A site made of short helices beside a β-strand poses a mixed chemical problem: a binder meets backbone groups that need hydrogen-bond partners, small nonpolar side chains and an acidic residue, all close together. Here that site belonged to a bacterial YCII-related domain-containing protein, and the binder was a nanobody. All structures were predicted, and every binding outcome was inferred from them rather than measured.

Target sequence: MYFLVLLQLLPDAPADVPAHEPFIDSLIERHLVLLGGGFGSEPVDGVIGGYLLHVTDQAQAEAIVATDPYLTSGACTATITHWDLVGIDREAIDHDFD

Starting nanobody: QVQLQESGGGLVQAGGSLRLSCAASGNVDRIKAMGWYRQAPGKERELVASIFNSGSIDYADSVKGRFTISRDNAKNTVYLQMNSLKPEDTAVYYCAALHGEEHPYNPGQTTLTIYWGQGTQVTVSS

Computed backbone of the complex, before any changes:
């Protein structure tokens, strides 16, 4: 099953949030994430970014998200939305725009 | 909103025991898990133990075999029995509740929030 996770920045988020990359790297190593990203310089409607999980069910998605440093630091809440994946273009990853 | 109230911290000699309690109030029907974190001075907050509604339990490696988490669903209260305490267990212990609110109009969308207690000091003297 696939779940879209969006990270919503809280108004009283701490100025120092633990590094997010080790958390994402651990998911990649376990083959539990398809993609992730951020909005660069500024949040979009308070959303700073997110990731797409590939897991067995929503309970597993929730358990993973509960360990996200953005949540455990108090910086964000997360929305988890079940996503019916209807297509993927693996060739687009290597597509050279010239 | 969820409010969490910790109790049971204090000063204890190495090798001793303490039992922490955390009572949840407010919107408790949507709590999916409860647990304990700790933070020593100059260190990041770390997971100690968690218990999910499914009964699934996790412990940090540093506390396995010494600490036991349990839950009283009727009282919305989680407990941490801490045995064989060591000076390195000295920290502020925070209760945490994982709250999941389903969107009223968008089925399959859940908002996860971690609510925190105020913390209780545990000090283990050598």
């Amino acid at each position: 099953m696939y779940f879209l996770v969006l990270l919503q920045l809280l108004p009283d988020a701490p100025a120092d949030v633990p590094a997010h990359e080790p958390f994402i790297d651990s998911l990649i190593e376990r083959h539990l994430v398809l993609l992730g990203g951020g909005f660069g310089s500024e949040p979009v409607d308070g959303v700073i970014g997110g990731y797409l999980l590939h897991v067995t069910d929503q309970a597993q998605a929730e358990a993973i998200v509960a360990t996200d440093p953005y949540l455990t630091s108090g910086a964000c809440t997360a929305t988890i939305t079940h996503w019916d994946l209807v297509g993927i273009d693996r060739e687009a990853i290597d597509h050279d725009f010239d | 909103q969820v409010q969490l109230q910790e109790s049971g911290g204090g000063l204890v000699q190495a090798g001793g025991s303490l039992r922490l309690s955390c009572a949840a109030s407010g919107n408790v029907d949507r709590i999916k898990a409860m647990g304990w974190y700790r933070q020593a001075p100059g260190k990041e907050r770390e997971l100690v133990a968690s218990i999910f509604n499914s009964g699934s339990i996790d412990y940090a490696d540093s506390v396995k075999g010494r600490f036991t988490i349990s839950r009283d669903n009727a009282k919305n209260t989680v407990y941490l029995q801490m045995n064989s305490l060591k000076p390195e267990d000295t920290a502020v212990y925070y209760c945490a509740a994982l709250h999941g609110e389903e969107h009223p109009y968008n089925p399959g969308q859940t908002t996860l929030t971690i609510y925190w207690g105020q913390g209780t000091q545990v000090t283990v003297s050598s």

Numbering is sequential along each chain, with no antibody scheme. In the starting model, the binder's CDR3 loop made backbone hydrogen bonds to target Ala78, Ile80 and His82, while its CDR1 residue Lys32 formed a salt bridge with target Glu62. Each candidate carried binder mutations made on the best design so far, called the reference.

## Candidate 1

The Lys32→Glu + Gln109→Phe + Thr111→Ile variant was predicted to bind the target worse. Glu32 replaced the salt bridge with a like charge near target Glu62. Phe109 lay against target Thr79 and Thr81 but lacked glutamine's hydrogen bond to the latter, while position 111 remained peripheral. Repulsion and the lost bond were plausible causes, although other contacts also shifted. The start remained the reference.

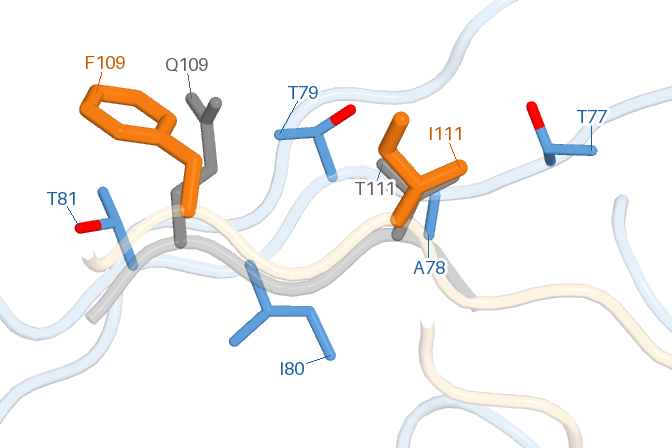
Gln109→Phe + Thr111→Ile beside target Thr77 to Thr81, with old side chains gray, new ones orange and target residues blue. Each close-up shows one of several predicted models, with close polar atoms joined by dashes; the discussion ignores those that don't recur across predictions.

## Candidate 2

With Leu98→Phe + Leu112→Ile, predicted binding appeared greatly diminished. In the reference, Leu98 rested on target Ala66, and Leu112 fitted against target Glu62, Val65 and Ile80. The variant could not be placed reliably, so disturbed packing at these CDR3 positions was only a guess. Neither mutation was kept.

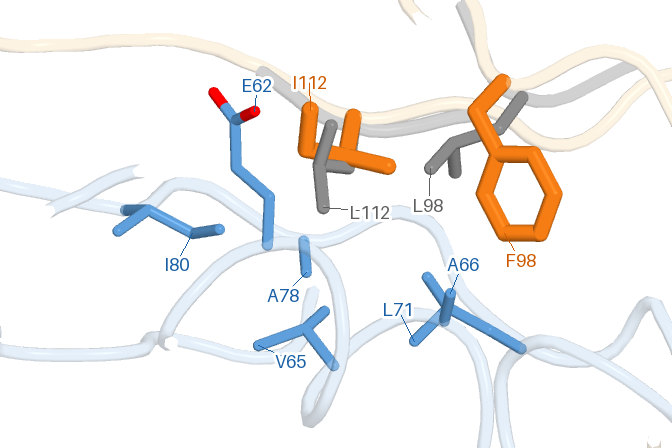
Leu98→Phe + Leu112→Ile near target Glu62, Val65, Ala66 and Ile80.

## Candidate 3

After Leu98→Tyr + Gly108→Tyr, the computed affinity was much lower. Gly108 had shared a backbone hydrogen bond with target His82. Glycine permits backbone angles that other residues resist, so replacing it may have strained the loop, but no dependable complex emerged and the two effects were inseparable. The reference stood.

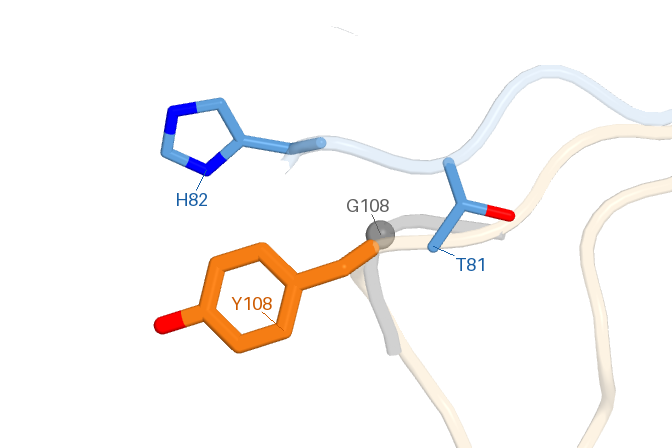
Gly108→Tyr beside target Thr81 and His82.

## Candidate 4

The predicted affinity of Thr110→Asn + Thr113→Asp came out far behind the reference. Thr110 had hydrogen-bonded to target Gln58 and paired with the backbone of target Ile80, while Thr113 leaned on target Thr77. Threonine favors an extended backbone more than either replacement does, so strand pairing may have suffered, though the variant's placement was uncertain. Both mutations were dropped.

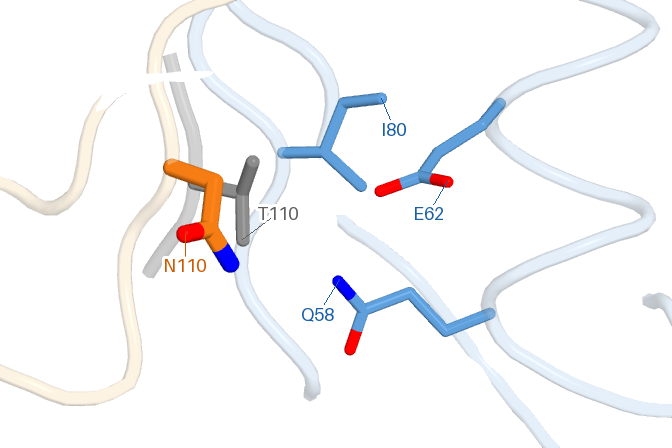
Thr110→Asn with target Gln58, Glu62 and Ile80.

## Candidate 5

The Leu112→Tyr + Thr113→Pro variant was modelled as a far worse binder than the reference. Besides its side-chain packing, Leu112 had made a backbone hydrogen bond to target Ala78. Tyrosine may have been too large there, and an adjacent proline could have distorted the pairing, but no trustworthy structure showed either effect. The pair was discarded.

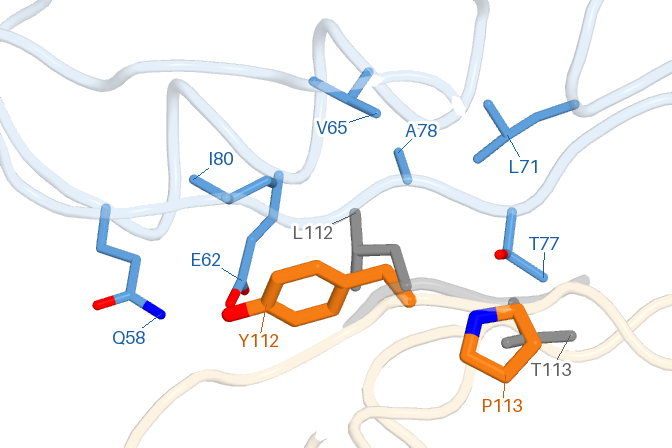
Leu112→Tyr + Thr113→Pro laid onto the reference pose, near target Glu62, Val65, Thr77, Ala78 and Ile80.

## Candidate 6

The Thr111→Val + Ile114→Arg variant was expected to bind the target much worse. Thr111 had only grazed the target strand, whereas Ile114 covered target Leu71 and Thr72. A charge on that largely nonpolar patch seemed the likelier problem, although the new contacts were unresolved. The reference was unchanged.

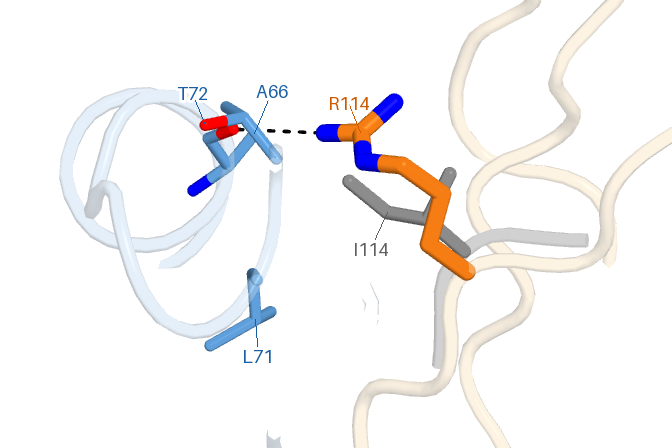
Ile114→Arg near target Ala66, Leu71 and Thr72.

## Candidate 7

In the presence of Leu98→Arg + Thr111→Ile, modelled binding appeared sharply diminished. Leu98's partner, target Ala66, offered a methyl group that could do little to repay the cost of stripping water from arginine. Without a credible bound arrangement, this remained an inference. Neither mutation went forward.

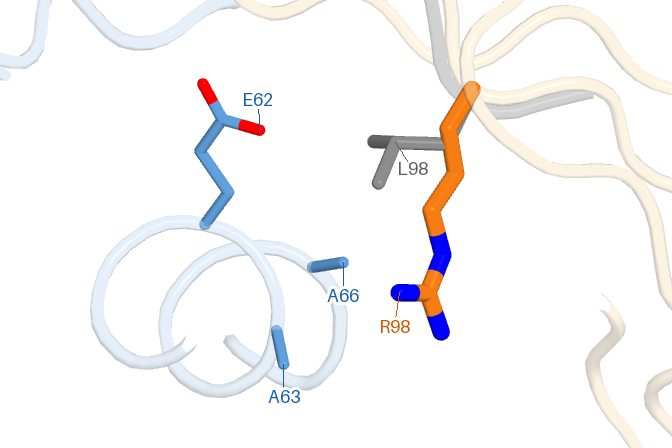
Leu98→Arg beside target Glu62, Ala63 and Ala66.

## Candidate 8

After Leu98→Tyr + Ile114→Arg, the predicted affinity was far lower. Both aliphatic side chains had touched the target's helices, and their replacements yielded no reliable complex. Arg114 was shared with candidate 6, which cast suspicion on it without isolating it. The reference stayed.

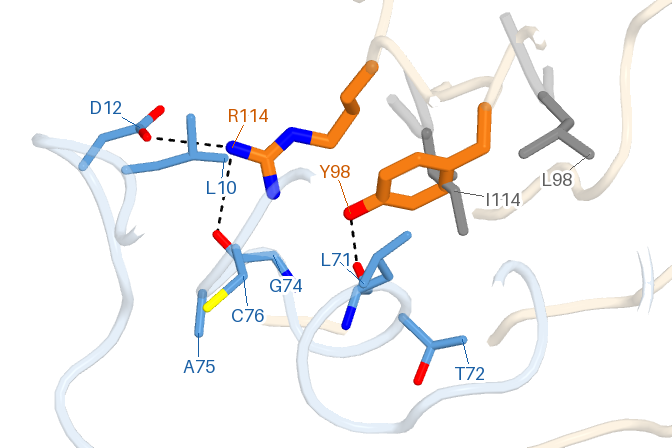
Leu98→Tyr + Ile114→Arg with target residues including Leu71, Thr72 and Gly74.

## Candidate 9

Set against the reference, the computed affinity of Lys32→Glu + Phe52→Tyr + Leu112→Phe came out far behind. The mutations removed the positive partner of target Glu62, altered the CDR2 ring on target Ala63 and enlarged the side chain between target Val65 and Ile80. Repulsion and crowding were both possible, but the geometry was too uncertain to judge. All three were rejected.

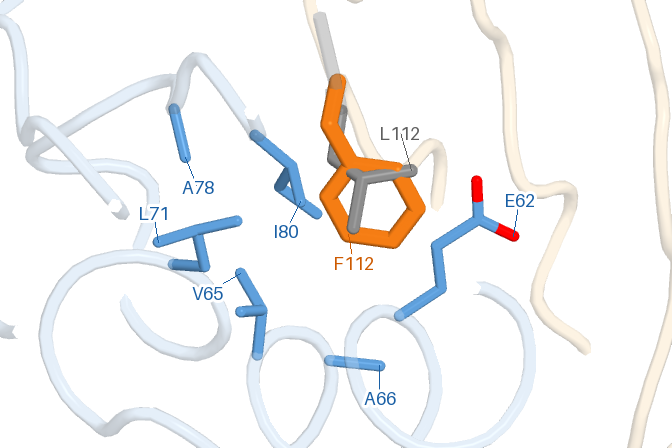
Leu112→Phe among target Glu62, Val65, Ala78 and Ile80.

## Candidate 10

The Leu98→Phe + Gln109→Arg variant was, by prediction, a much worse binder than the reference. It changed the contact with target Ala66 and replaced the amide that bonded to target Thr81. The model settled on no convincing position, so contacts could not explain the size of the loss. The start was still the reference.

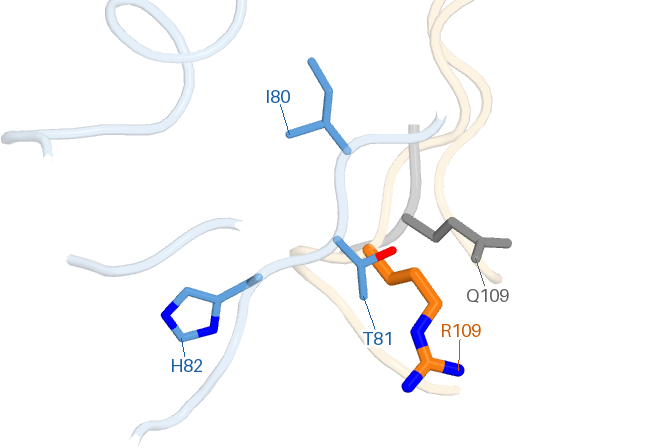
Gln109→Arg beside target Ile80, Thr81 and His82.

## Candidate 11

The Thr111→Ile + Ile114→Tyr variant was predicted to bind the target better. Tyr114 preserved the packing on target Leu71 and Thr72, and also reached target Ala66, hydrogen-bonding to its backbone. Binder Gln109 gained contact with target Thr79, while Gly108 lost its backbone bond to target His82. Since Ile111 hardly met the target, tyrosine's combination of ring and hydroxyl was the likelier contributor. Both mutations entered the reference.

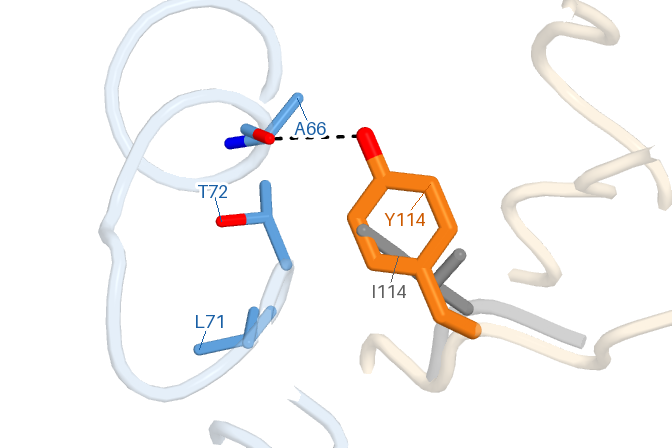
Ile114→Tyr with target Ala66, Leu71 and Thr72.

## Candidate 12

With Leu98→Arg + Gly108→Arg + Thr113→Lys, computed binding appeared severely diminished. Leu98 and Thr113 had contacted target Ala66 and Thr77, respectively, and Gly108 now merely skimmed the strand. Three long, positive side chains may have suited these mostly uncharged surfaces poorly, but no dependable placement supported that reading. None was retained.

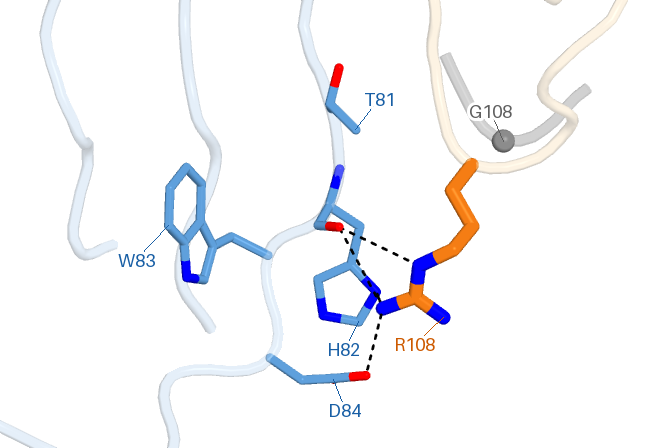
Gly108→Arg near target Thr81, His82, Trp83 and Asp84.

## Candidate 13

After Lys32→Arg + Leu98→Tyr, the predicted affinity was higher. Arg32 maintained the salt bridge to target Glu62. Where leucine had simply rested on target Ala66, Tyr98 lay against both Glu62 and Ala66 and hydrogen-bonded to their backbones. Binder Thr110 also gained packing on target Ile80. Tyr98 had appeared in candidates 3 and 8, so its value probably depended on its companions, perhaps including Tyr114. This pair was carried forward.

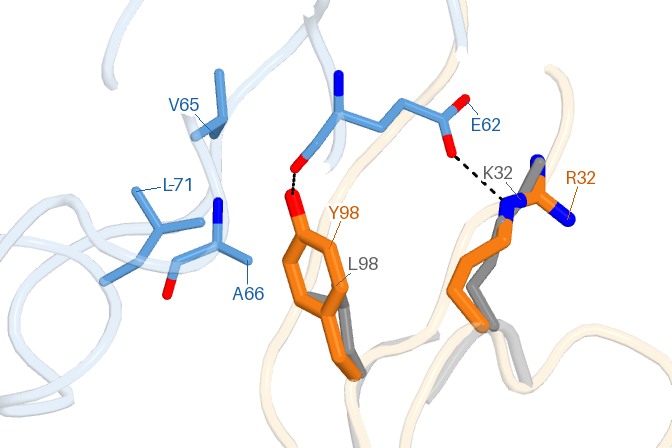
Lys32→Arg + Leu98→Tyr beside target Glu62, Val65, Ala66 and Leu71.

## Candidate 14

The modelled affinity of Tyr98→Leu + Thr110→Ser came out far behind the new reference. Leu98 still touched target Ala66 but made neither hydrogen bond to the helix backbone. Ser110 kept threonine's hydrogen bonds and added one to target Glu62, yet no longer packed against target Ile80. Binder Phe52 also left target Ala63. The gains apparently did not offset these losses, and the reference was retained.

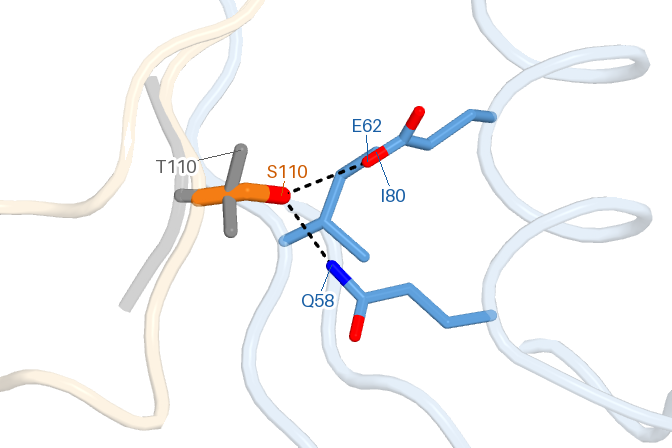
Thr110→Ser with target Gln58, Glu62 and Ile80.

## Candidate 15

The Phe52→Met + Gln109→Arg variant was computed to be a worse binder than the reference. Phe52 had covered target Ala63 and Ala66, whereas the flexible methionine found no lasting contact. Arg109 stayed against target Thr79 but lost the hydrogen bond to Thr81, and binder Thr110 lost its packing on target Ile80. Either mutation could have been responsible, and neither was kept.

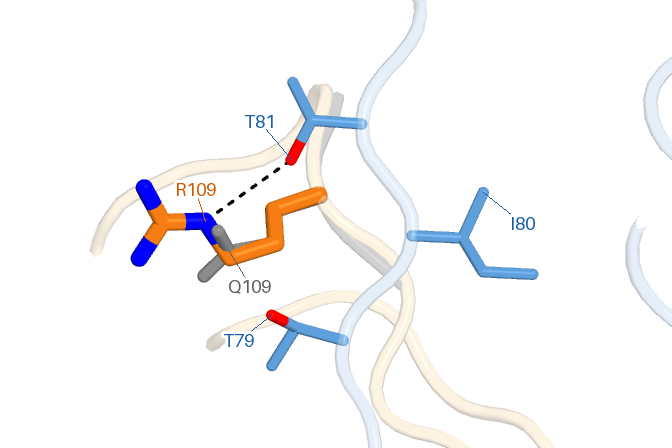
Gln109→Arg beside target Thr79, Ile80 and Thr81.

## Candidate 16

The Arg30→Gly + Phe52→Trp + Thr110→Val variant was predicted to bind the target better. Position 30 made no persistent contact in either form. Trp52 covered the same two target alanines with a larger ring. Val110 gave up the hydrogen bond to target Gln58 but held both its backbone bond and its packing with target Ile80. A better nonpolar fit was plausible, though the contacts did not clearly explain the gain. All three were kept.

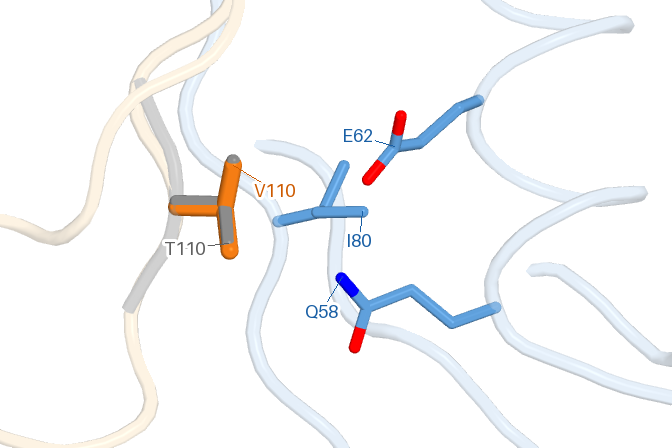
Thr110→Val with target Gln58, Glu62 and Ile80.

## What the predictions favored

Candidate 16 was the best design overall, with a confidently modelled interface and far better predicted binding than the start. It carried Arg30→Gly + Lys32→Arg + Phe52→Trp + Leu98→Tyr + Thr110→Val + Thr111→Ile + Ile114→Tyr.

Final nanobody: QVQLQESGGGLVQAGGSLRLSCAASGNVDGIRAMGWYRQAPGKERELVASIWNSGSIDYADSVKGRFTISRDNAKNTVYLQMNSLKPEDTAVYYCAAYHGEEHPYNPGQVILTYYWGQGTQVTVSS

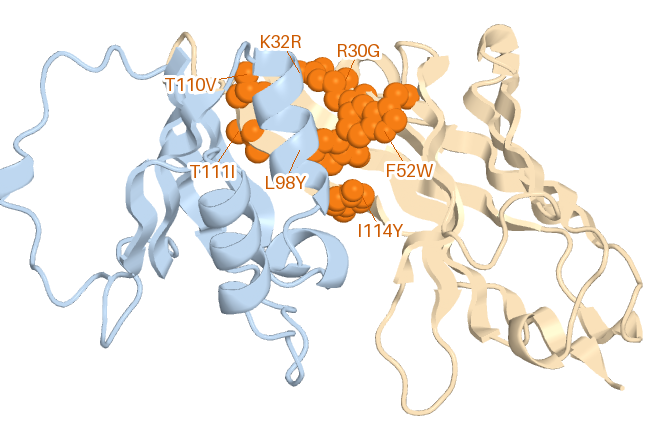
The whole final complex, with the target pale blue, the binder pale orange and side chains that differ from the start as orange spheres.

Along the target strand, the predictions favored backbone pairing through binder positions 110 and 112, with a β-branched side chain at 110 against target Ile80, leucine at 112, and glutamine at 109 bonding to target Thr81. Over the helices, they favored an aromatic ring at binder position 52 and tyrosines at 98 and 114, which combined packing with hydrogen bonds to the target backbone. A positive residue at binder position 32 complemented target Glu62, and framework Tyr37 and Trp116 covered target Thr72.

The predictions disfavored binders carrying glutamate at 32, arginine at 98, 109 or 114, bulky residues at 108, serine or asparagine at 110, or any tested replacement of Leu112 or Thr113. Because mutations always came in groups, each of these preferences remained an inference.